# Shaping a nanobody against a Nocardioides cupin protein

Our target is an (S)-ureidoglycine aminohydrolase cupin domain-containing protein from Nocardioides. Its site combines a short, charged helical stretch with neighbouring strands and loops that offer both polar and hydrophobic side chains.

The target sequence, which may be one domain of the protein: MARQPTILEPVCTRGTPETQGDTPVNTAHFDDVAWPEAEPIADERVVSGSPQANTVVLYKDEHSELGLWQISPGEFTTVHQGYVESVTIASGRGRLVHDDGTVIELGPGSVAVLEEGWAGRWVVEETIVKSYAVITVGA

The starting nanobody: QVQLQESGGGLVQAGGSLRLSCAASGNTFRIFSFGWYRQAPGKEREFVAGILGSYTNYADSVKGRFTISRDNAKNTVYLQMNSLKPEDTAVYYCAASNVIGVISYWGQGTQVTVSS

The predicted pose of the binder on its target:
Amino acid sequence: MARQPTILEPVCTRGTPETQGDTPVNTAHFDDVAWPEAEPIADERVVSGSPQANTVVLYKDEHSELGLWQISPGEFTTVHQGYVESVTIASGRGRLVHDDGTVIELGPGSVAVLEEGWAGRWVVEETIVKSYAVITVGA
Amino acid sequence: QVQLQESGGGLVQAGGSLRLSCAASGNTFRIFSFGWYRQAPGKEREFVAGILGSYTNYADSVKGRFTISRDNAKNTVYLQMNSLKPEDTAVYYCAASNVIGVISYWGQGTQVTVSS
Repeated sequence: MARQPTILEPVCTRGTPETQGDTPVNTAHFDDVAWPEAEPIADERVVSGSPQANTVVLYKDEHSELGLWQISPGEFTTVHQGYVESVTIASGRGRLVHDDGTVIELGPGSVAVLEEGWAGRWVVEETIVKSYAVITVGA
Repeated sequence: QVQLQESGGGLVQAGGSLRLSCAASGNTFRIFSFGWYRQAPGKEREFVAGILGSYTNYADSVKGRFTISRDNAKNTVYLQMNSLKPEDTAVYYCAASNVIGVISYWGQGTQVTVSS
């Protein structure tokens, strides 16, 4: 089980993340996010712990997804097949561990770009909140 | 929206083999992890095997006997089940999860029955 669909409180057309005619300008503040119900990271990805994720999608089209993500402590795998991701950490602590052993330490203010083909794991020590931008490549 | 269709279940004698297939449609980014789960009568659904990219993970009870794989060209995930035991009898479900933030999807299940 991965990320949960966007549930925004209260919803207006300018706050809606999905395209349904007019595409509103979506804004958020990390301290005011109306997180939907948390969902467990899918069993096949979990290395240890019981990480739970909350996702708010701010914008999505056929090439990209931009949003906010919250993840509780635990370790789980990720693979960036067919996309690049820009990650900006608002709060929390942890690291990203690439399969080659390279480590990216994460804390408030960290920015990382995970290029296509990046494979490794999240190690979340203190609940992380991030802003993310995912862009498909090779299209 | 992703739709999953399992196939390949059936009746097999202990020690035999089956290959389950899970065909996926409605893909937006092809960024799914896939898992096989099973539920025997009177028991809770349990994880069997999963795949994300080249990462695979197996329940201890099936390690060495089951192999998960995927064919990206056919958008299909397979579970090769060898050395089947009566304890493997269950309804097998395919599940898909969007790594980025889309909800998990489940198939309808396929029955596997292993006779003594």

Numbering runs sequentially along each chain and follows no antibody scheme. All structures and outcomes here are model predictions, so experiments might tell a different story.

At the start, binder S33, F34, Y37, F47 and N57 gather around the target's helical D43, E44 and R45. In CDR2, L52 and Y55 cover the strand around target V79. In CDR3, V99 rests on target R45, and I100 on target Y83, Y132 and V134. Each round makes one mutation in the best design so far.

## CDR3 and CDR2 against the target

Is V99D a favourable change for binding? No, it is predicted to be strongly unfavourable. Binder V99 lies against target R45, so an aspartate might seem a natural partner, yet the variant finds no reliable binding position. Burying a charge here may cost more than the arginine can repay. Valine stays.

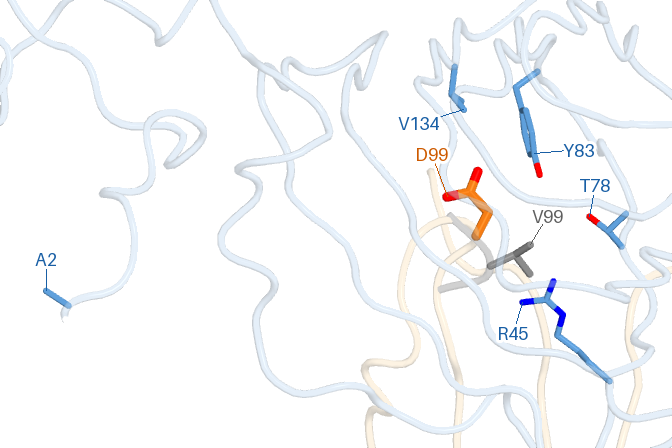
V99D is shown with the old side chain in gray, the new one in orange, and target residues including R45, Y83 and V134 in blue. Each close-up shows one of several predicted models, with close polar atoms joined by dashes; the discussion ignores those that don't recur across predictions.

Does Y55L improve recognition of the target? No, predicted recognition is far worse. Binder Y55 lies across target T77, V79, D99 and A119, and hydrogen-bonds to target D99 and the backbone of G120. With leucine, no dependable complex emerges, plausibly because it offers neither a broad ring nor a hydroxyl. We keep tyrosine.

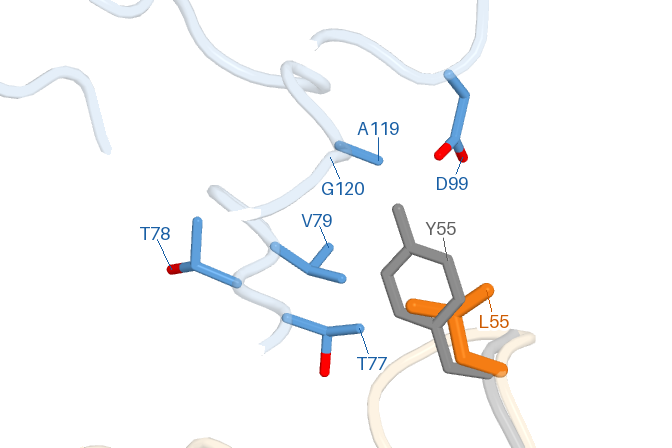
Y55L is laid onto the earlier design's pose, beside target T77, V79, D99 and G120.

Should we expect I100T to enhance affinity or reduce it? It is expected to enhance it greatly. Isoleucine sat against target Y83, Y132 and V134; threonine meets target T55 and W69, and its backbone hydrogen-bonds to W69.

The whole binder shifts. Its V99 moves from target R45 to V134, its F32 reaches target Y83, and its R30 bonds to the backbone of target D61. Meanwhile, binder F34 lets go of target E44, and binder Y55 of target A119. The benefit may come from this new seating as much as from the smaller, more polar side chain itself. I100T is carried forward.

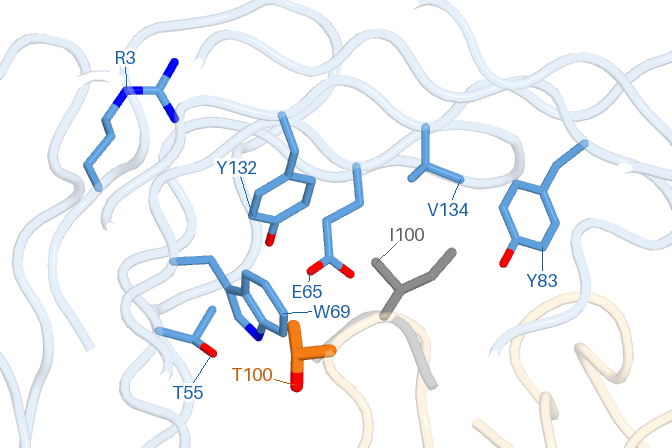
I100T is shown with target T55, W69, Y83, Y132 and V134.

## Around the target's charged helix

Which binds more strongly, S33F or the best design so far? The best design so far does, by a wide predicted margin. Binder S33 tucks against target E44 and R45 and hydrogen-bonds to E44. Phenylalanine removes the hydroxyl and probably crowds the helix, and the variant cannot be placed with confidence. Serine stays.

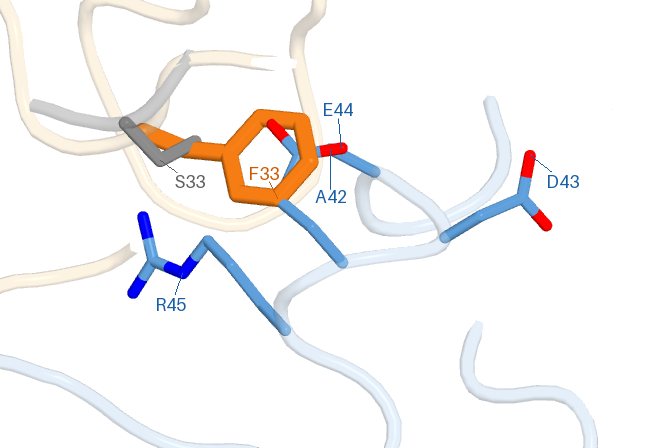
S33F is laid onto the earlier design's pose, beside target A42, D43, E44 and R45.

Would you predict N57R to be an improvement? Yes, it is a computed improvement. Binder N57 already touches target E44 and bonds to the backbone of D43. Arginine keeps those contacts, lies against D43 and reaches the backbone of target V46. A long, positive side chain plausibly suits this acidic stretch, although no salt bridge appears. Elsewhere, binder R30 gains a hydrogen bond to the backbone of target S64, and binder S97 to target R45. N57R joins I100T.

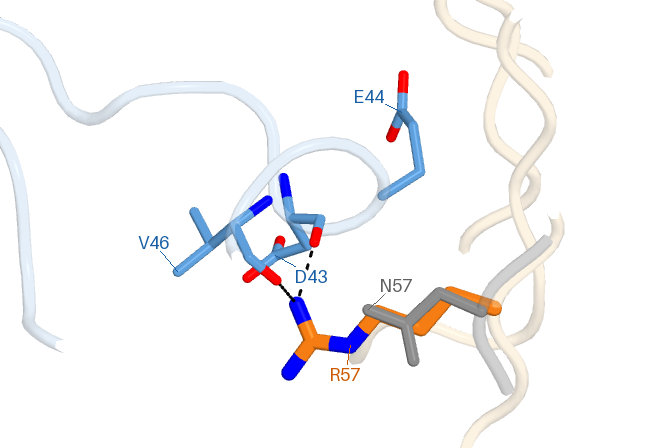
N57R is shown with target D43, E44 and V46.

Could you say whether N98Q is favourable? It is predicted to be unfavourable. The backbone of binder N98 hydrogen-bonds to target R45, whereas glutamine only grazes that residue, and the bond from binder S97 to R45 disappears too. A slightly longer side chain may be enough to unsettle this part of the loop. Asparagine stays.

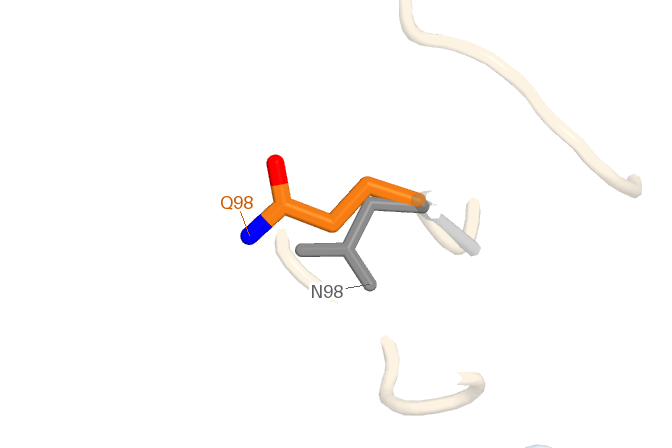
N98Q is shown with no target residue near enough to be drawn.

## CDR1 beside the target's K60 to E65 segment

Does R30Y bring better recognition? No, modelled recognition is essentially unaffected. Binder R30 makes a salt bridge with target E65 and bonds to the backbones of D61 and S64, but sits close to the like charge of target K60. Tyrosine keeps the K60 and D61 contacts, while binder F29 rearranges and binder T100 gains a hydrogen bond to target T55. Relief from repulsion may offset the lost salt bridge. We stay with arginine.

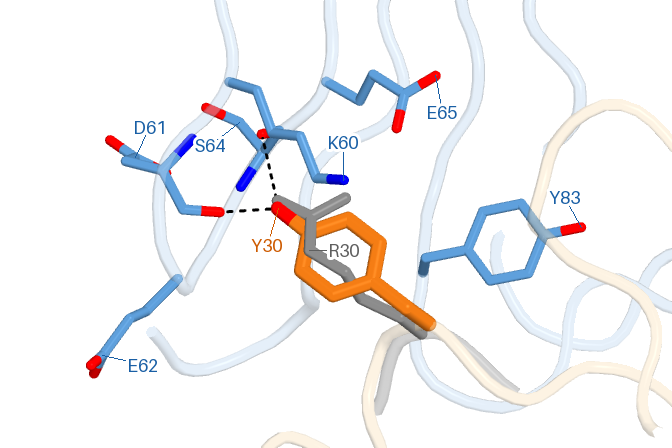
R30Y is shown with target K60, D61, S64 and E65.

Is F29V likely to raise affinity or lower it? It is expected to lower it. Binder F29 spreads over target E62, H63 and T136, with its backbone bonded to target Y83. Valine merely brushes T136, and binder R30 loses its bond to target S64. Lost packing or a disturbed loop could be responsible, though these contacts cannot tell us which. Phenylalanine stays.

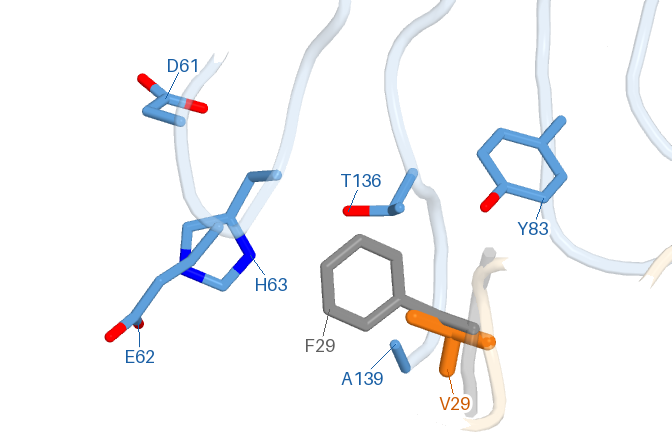
F29V is shown with target E62, H63, Y83 and T136.

## CDR3 over the target's strands

How does N98H rank against the best design so far? It is predicted to bind far more weakly. Histidine preserves the backbone bond to target R45 and adds a hydrogen bond to target E65, while binder R30 loses its bond to target S64. These contacts do not explain so large a drop, and an added hydrogen bond clearly guarantees nothing. We keep asparagine.

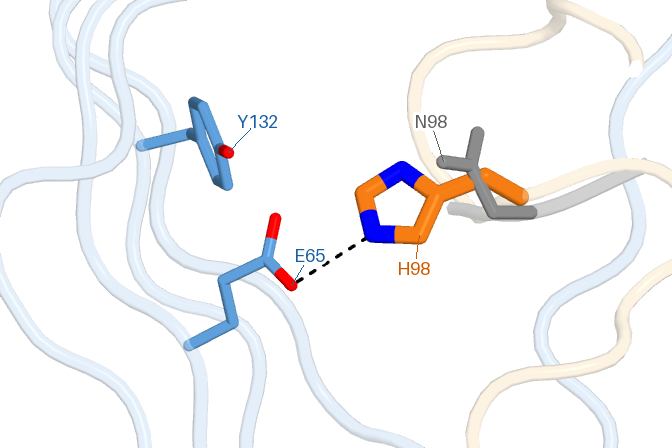
N98H is shown with target E65 and Y132.

Is T100I, which restores the original residue, an improvement? No, it is a predicted step backward. Isoleucine retains threonine's contacts with target T55 and W69 and adds Y132. In CDR1, however, binder F29 loses its backbone bond to target Y83, and binder R30 its contacts with target K60 and S64. This suggests that position 100 influences how the rest of the binder sits. Threonine stays.

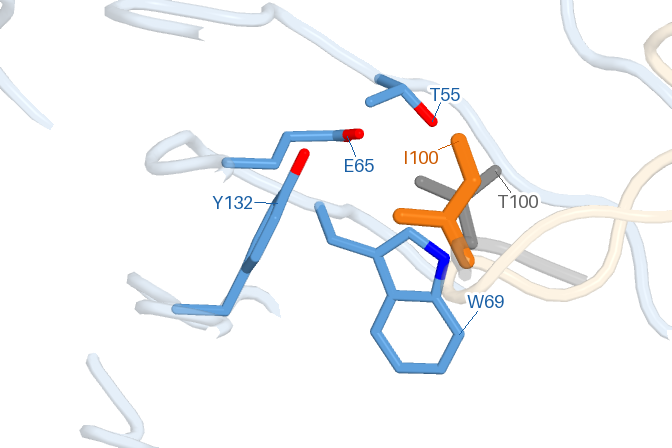
T100I is shown with target T55, E65, W69 and Y132.

## CDR1 near target Y83 and E62

Is F32D a favourable change? Yes, it is predicted to be favourable. Binder F32 simply leans on target Y83. Aspartate still does, but also hydrogen-bonds to it and forms a salt bridge with target R45, so the new charge appears to have well-placed partners. Nearby, binder N27 gains a bond to the backbone of target E62 and binder V99 reaches Y83, while binder F29 and R30 give up their bonds to target Y83 and S64, respectively. F32D is carried forward with I100T and N57R.

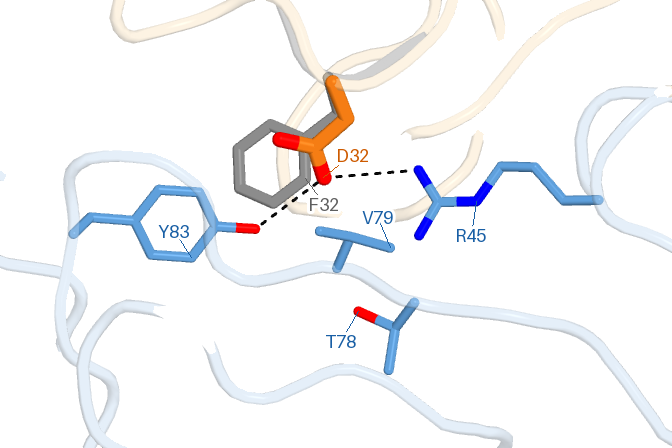
F32D is shown with target R45, T78, V79 and Y83.

Does F29A help the binder recognise its target? No, predicted recognition is about the same. The ring's contacts with target E62, H63, S64 and T136 vanish, and alanine just skims target Q81, while binder R30 regains its bond to S64. So the ring is not essential in this design. Valine fared worse, but it was tried before F32D, and the contacts do not settle the difference. We keep phenylalanine.

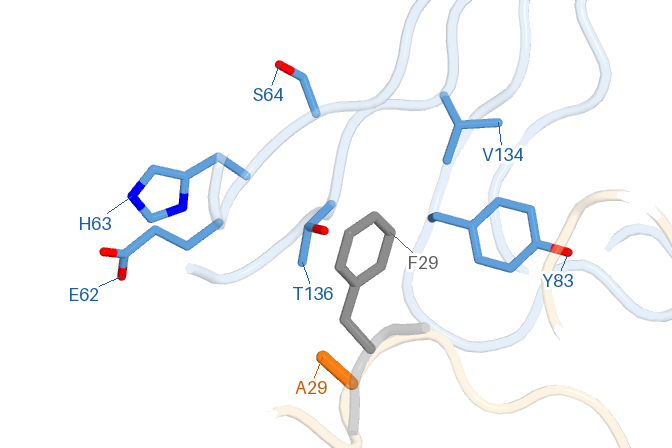
F29A is shown with target E62, H63, S64 and T136.

Will N27A enhance affinity or reduce it? It is expected to do neither. Binder N27 hydrogen-bonds to the backbone of target E62; alanine makes no lasting contact, and binder F29 slips off target H63 and S64. Perhaps water replaces that bond at little cost. Asparagine stays.

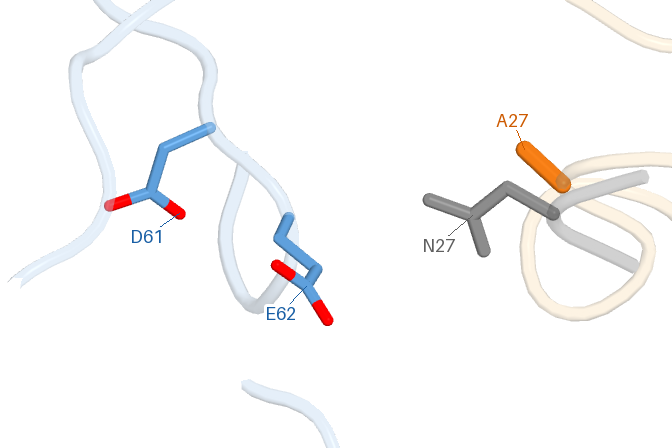
N27A is shown with target D61 and E62.

## The serines facing target R45

Set S33I against the best design so far: which binds more strongly? The best design so far is predicted to be much stronger. Serine fits against target E44 and R45 and bonds to E44, while isoleucine yields no trustworthy binding position. As with phenylalanine, added bulk and the missing hydroxyl are both plausible causes, and we cannot separate them. Serine stays.

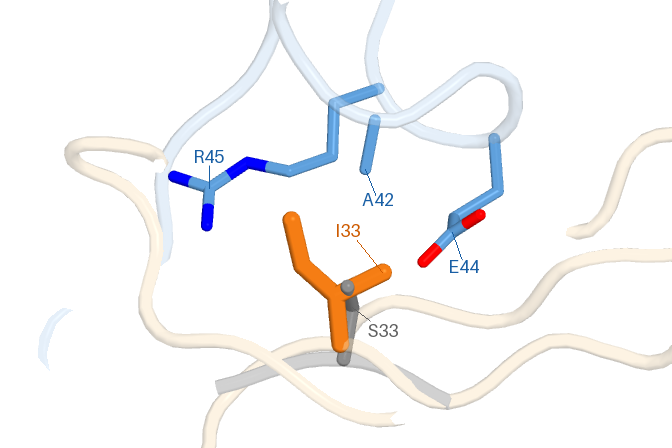
S33I is laid onto the earlier design's pose, beside target A42, E44 and R45.

Would you call S97Q an improvement? No, it is a large predicted step backward. Glutamine hydrogen-bonds to target R45, as serine does, and also presses against R45 and A42. But binder N98 loses its backbone bond to R45, and binder I103 loses contact with A42. The longer side chain seems to displace its own neighbours. We keep serine.

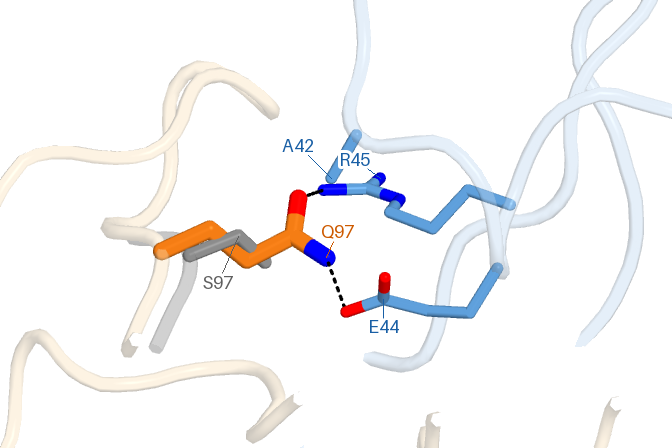
S97Q is shown with target A42, E44 and R45.

## The interface as a whole

The best design overall is F32D+N57R+I100T, predicted to bind far better than the starting nanobody and with a confidently modelled interface.

Its sequence: QVQLQESGGGLVQAGGSLRLSCAASGNTFRIDSFGWYRQAPGKEREFVAGILGSYTRYADSVKGRFTISRDNAKNTVYLQMNSLKPEDTAVYYCAASNVTGVISYWGQGTQVTVSS

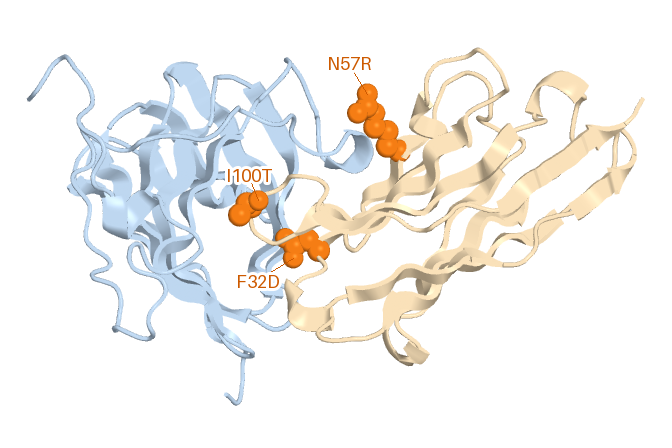
The final complex is shown with the target in pale blue, the binder in pale orange, and the side chains of F32D+N57R+I100T as orange spheres.

So what does this target want from a binder? Around its helix, the predictions favour precisely placed charges: arginine at binder position 57 beside target D43 and E44, and aspartate at 32 between target R45 and Y83. They also favour keeping the binder's compact, polar S33, S97 and N98. On the strands, they favour tyrosine at 55, with its ring and hydroxyl, and threonine over isoleucine at 100, against target T55 and W69. Binder Y37, F47 and L52 also line the interface, though no round tests them.

The predictions argue against larger side chains at binder positions 33, 97 and 98, leucine at 55, and aspartate in place of valine at 99. The binder's early CDR1 is more forgiving: N27A, F29A and R30Y each make little predicted difference, although F29V is disfavoured in the design where it is tried.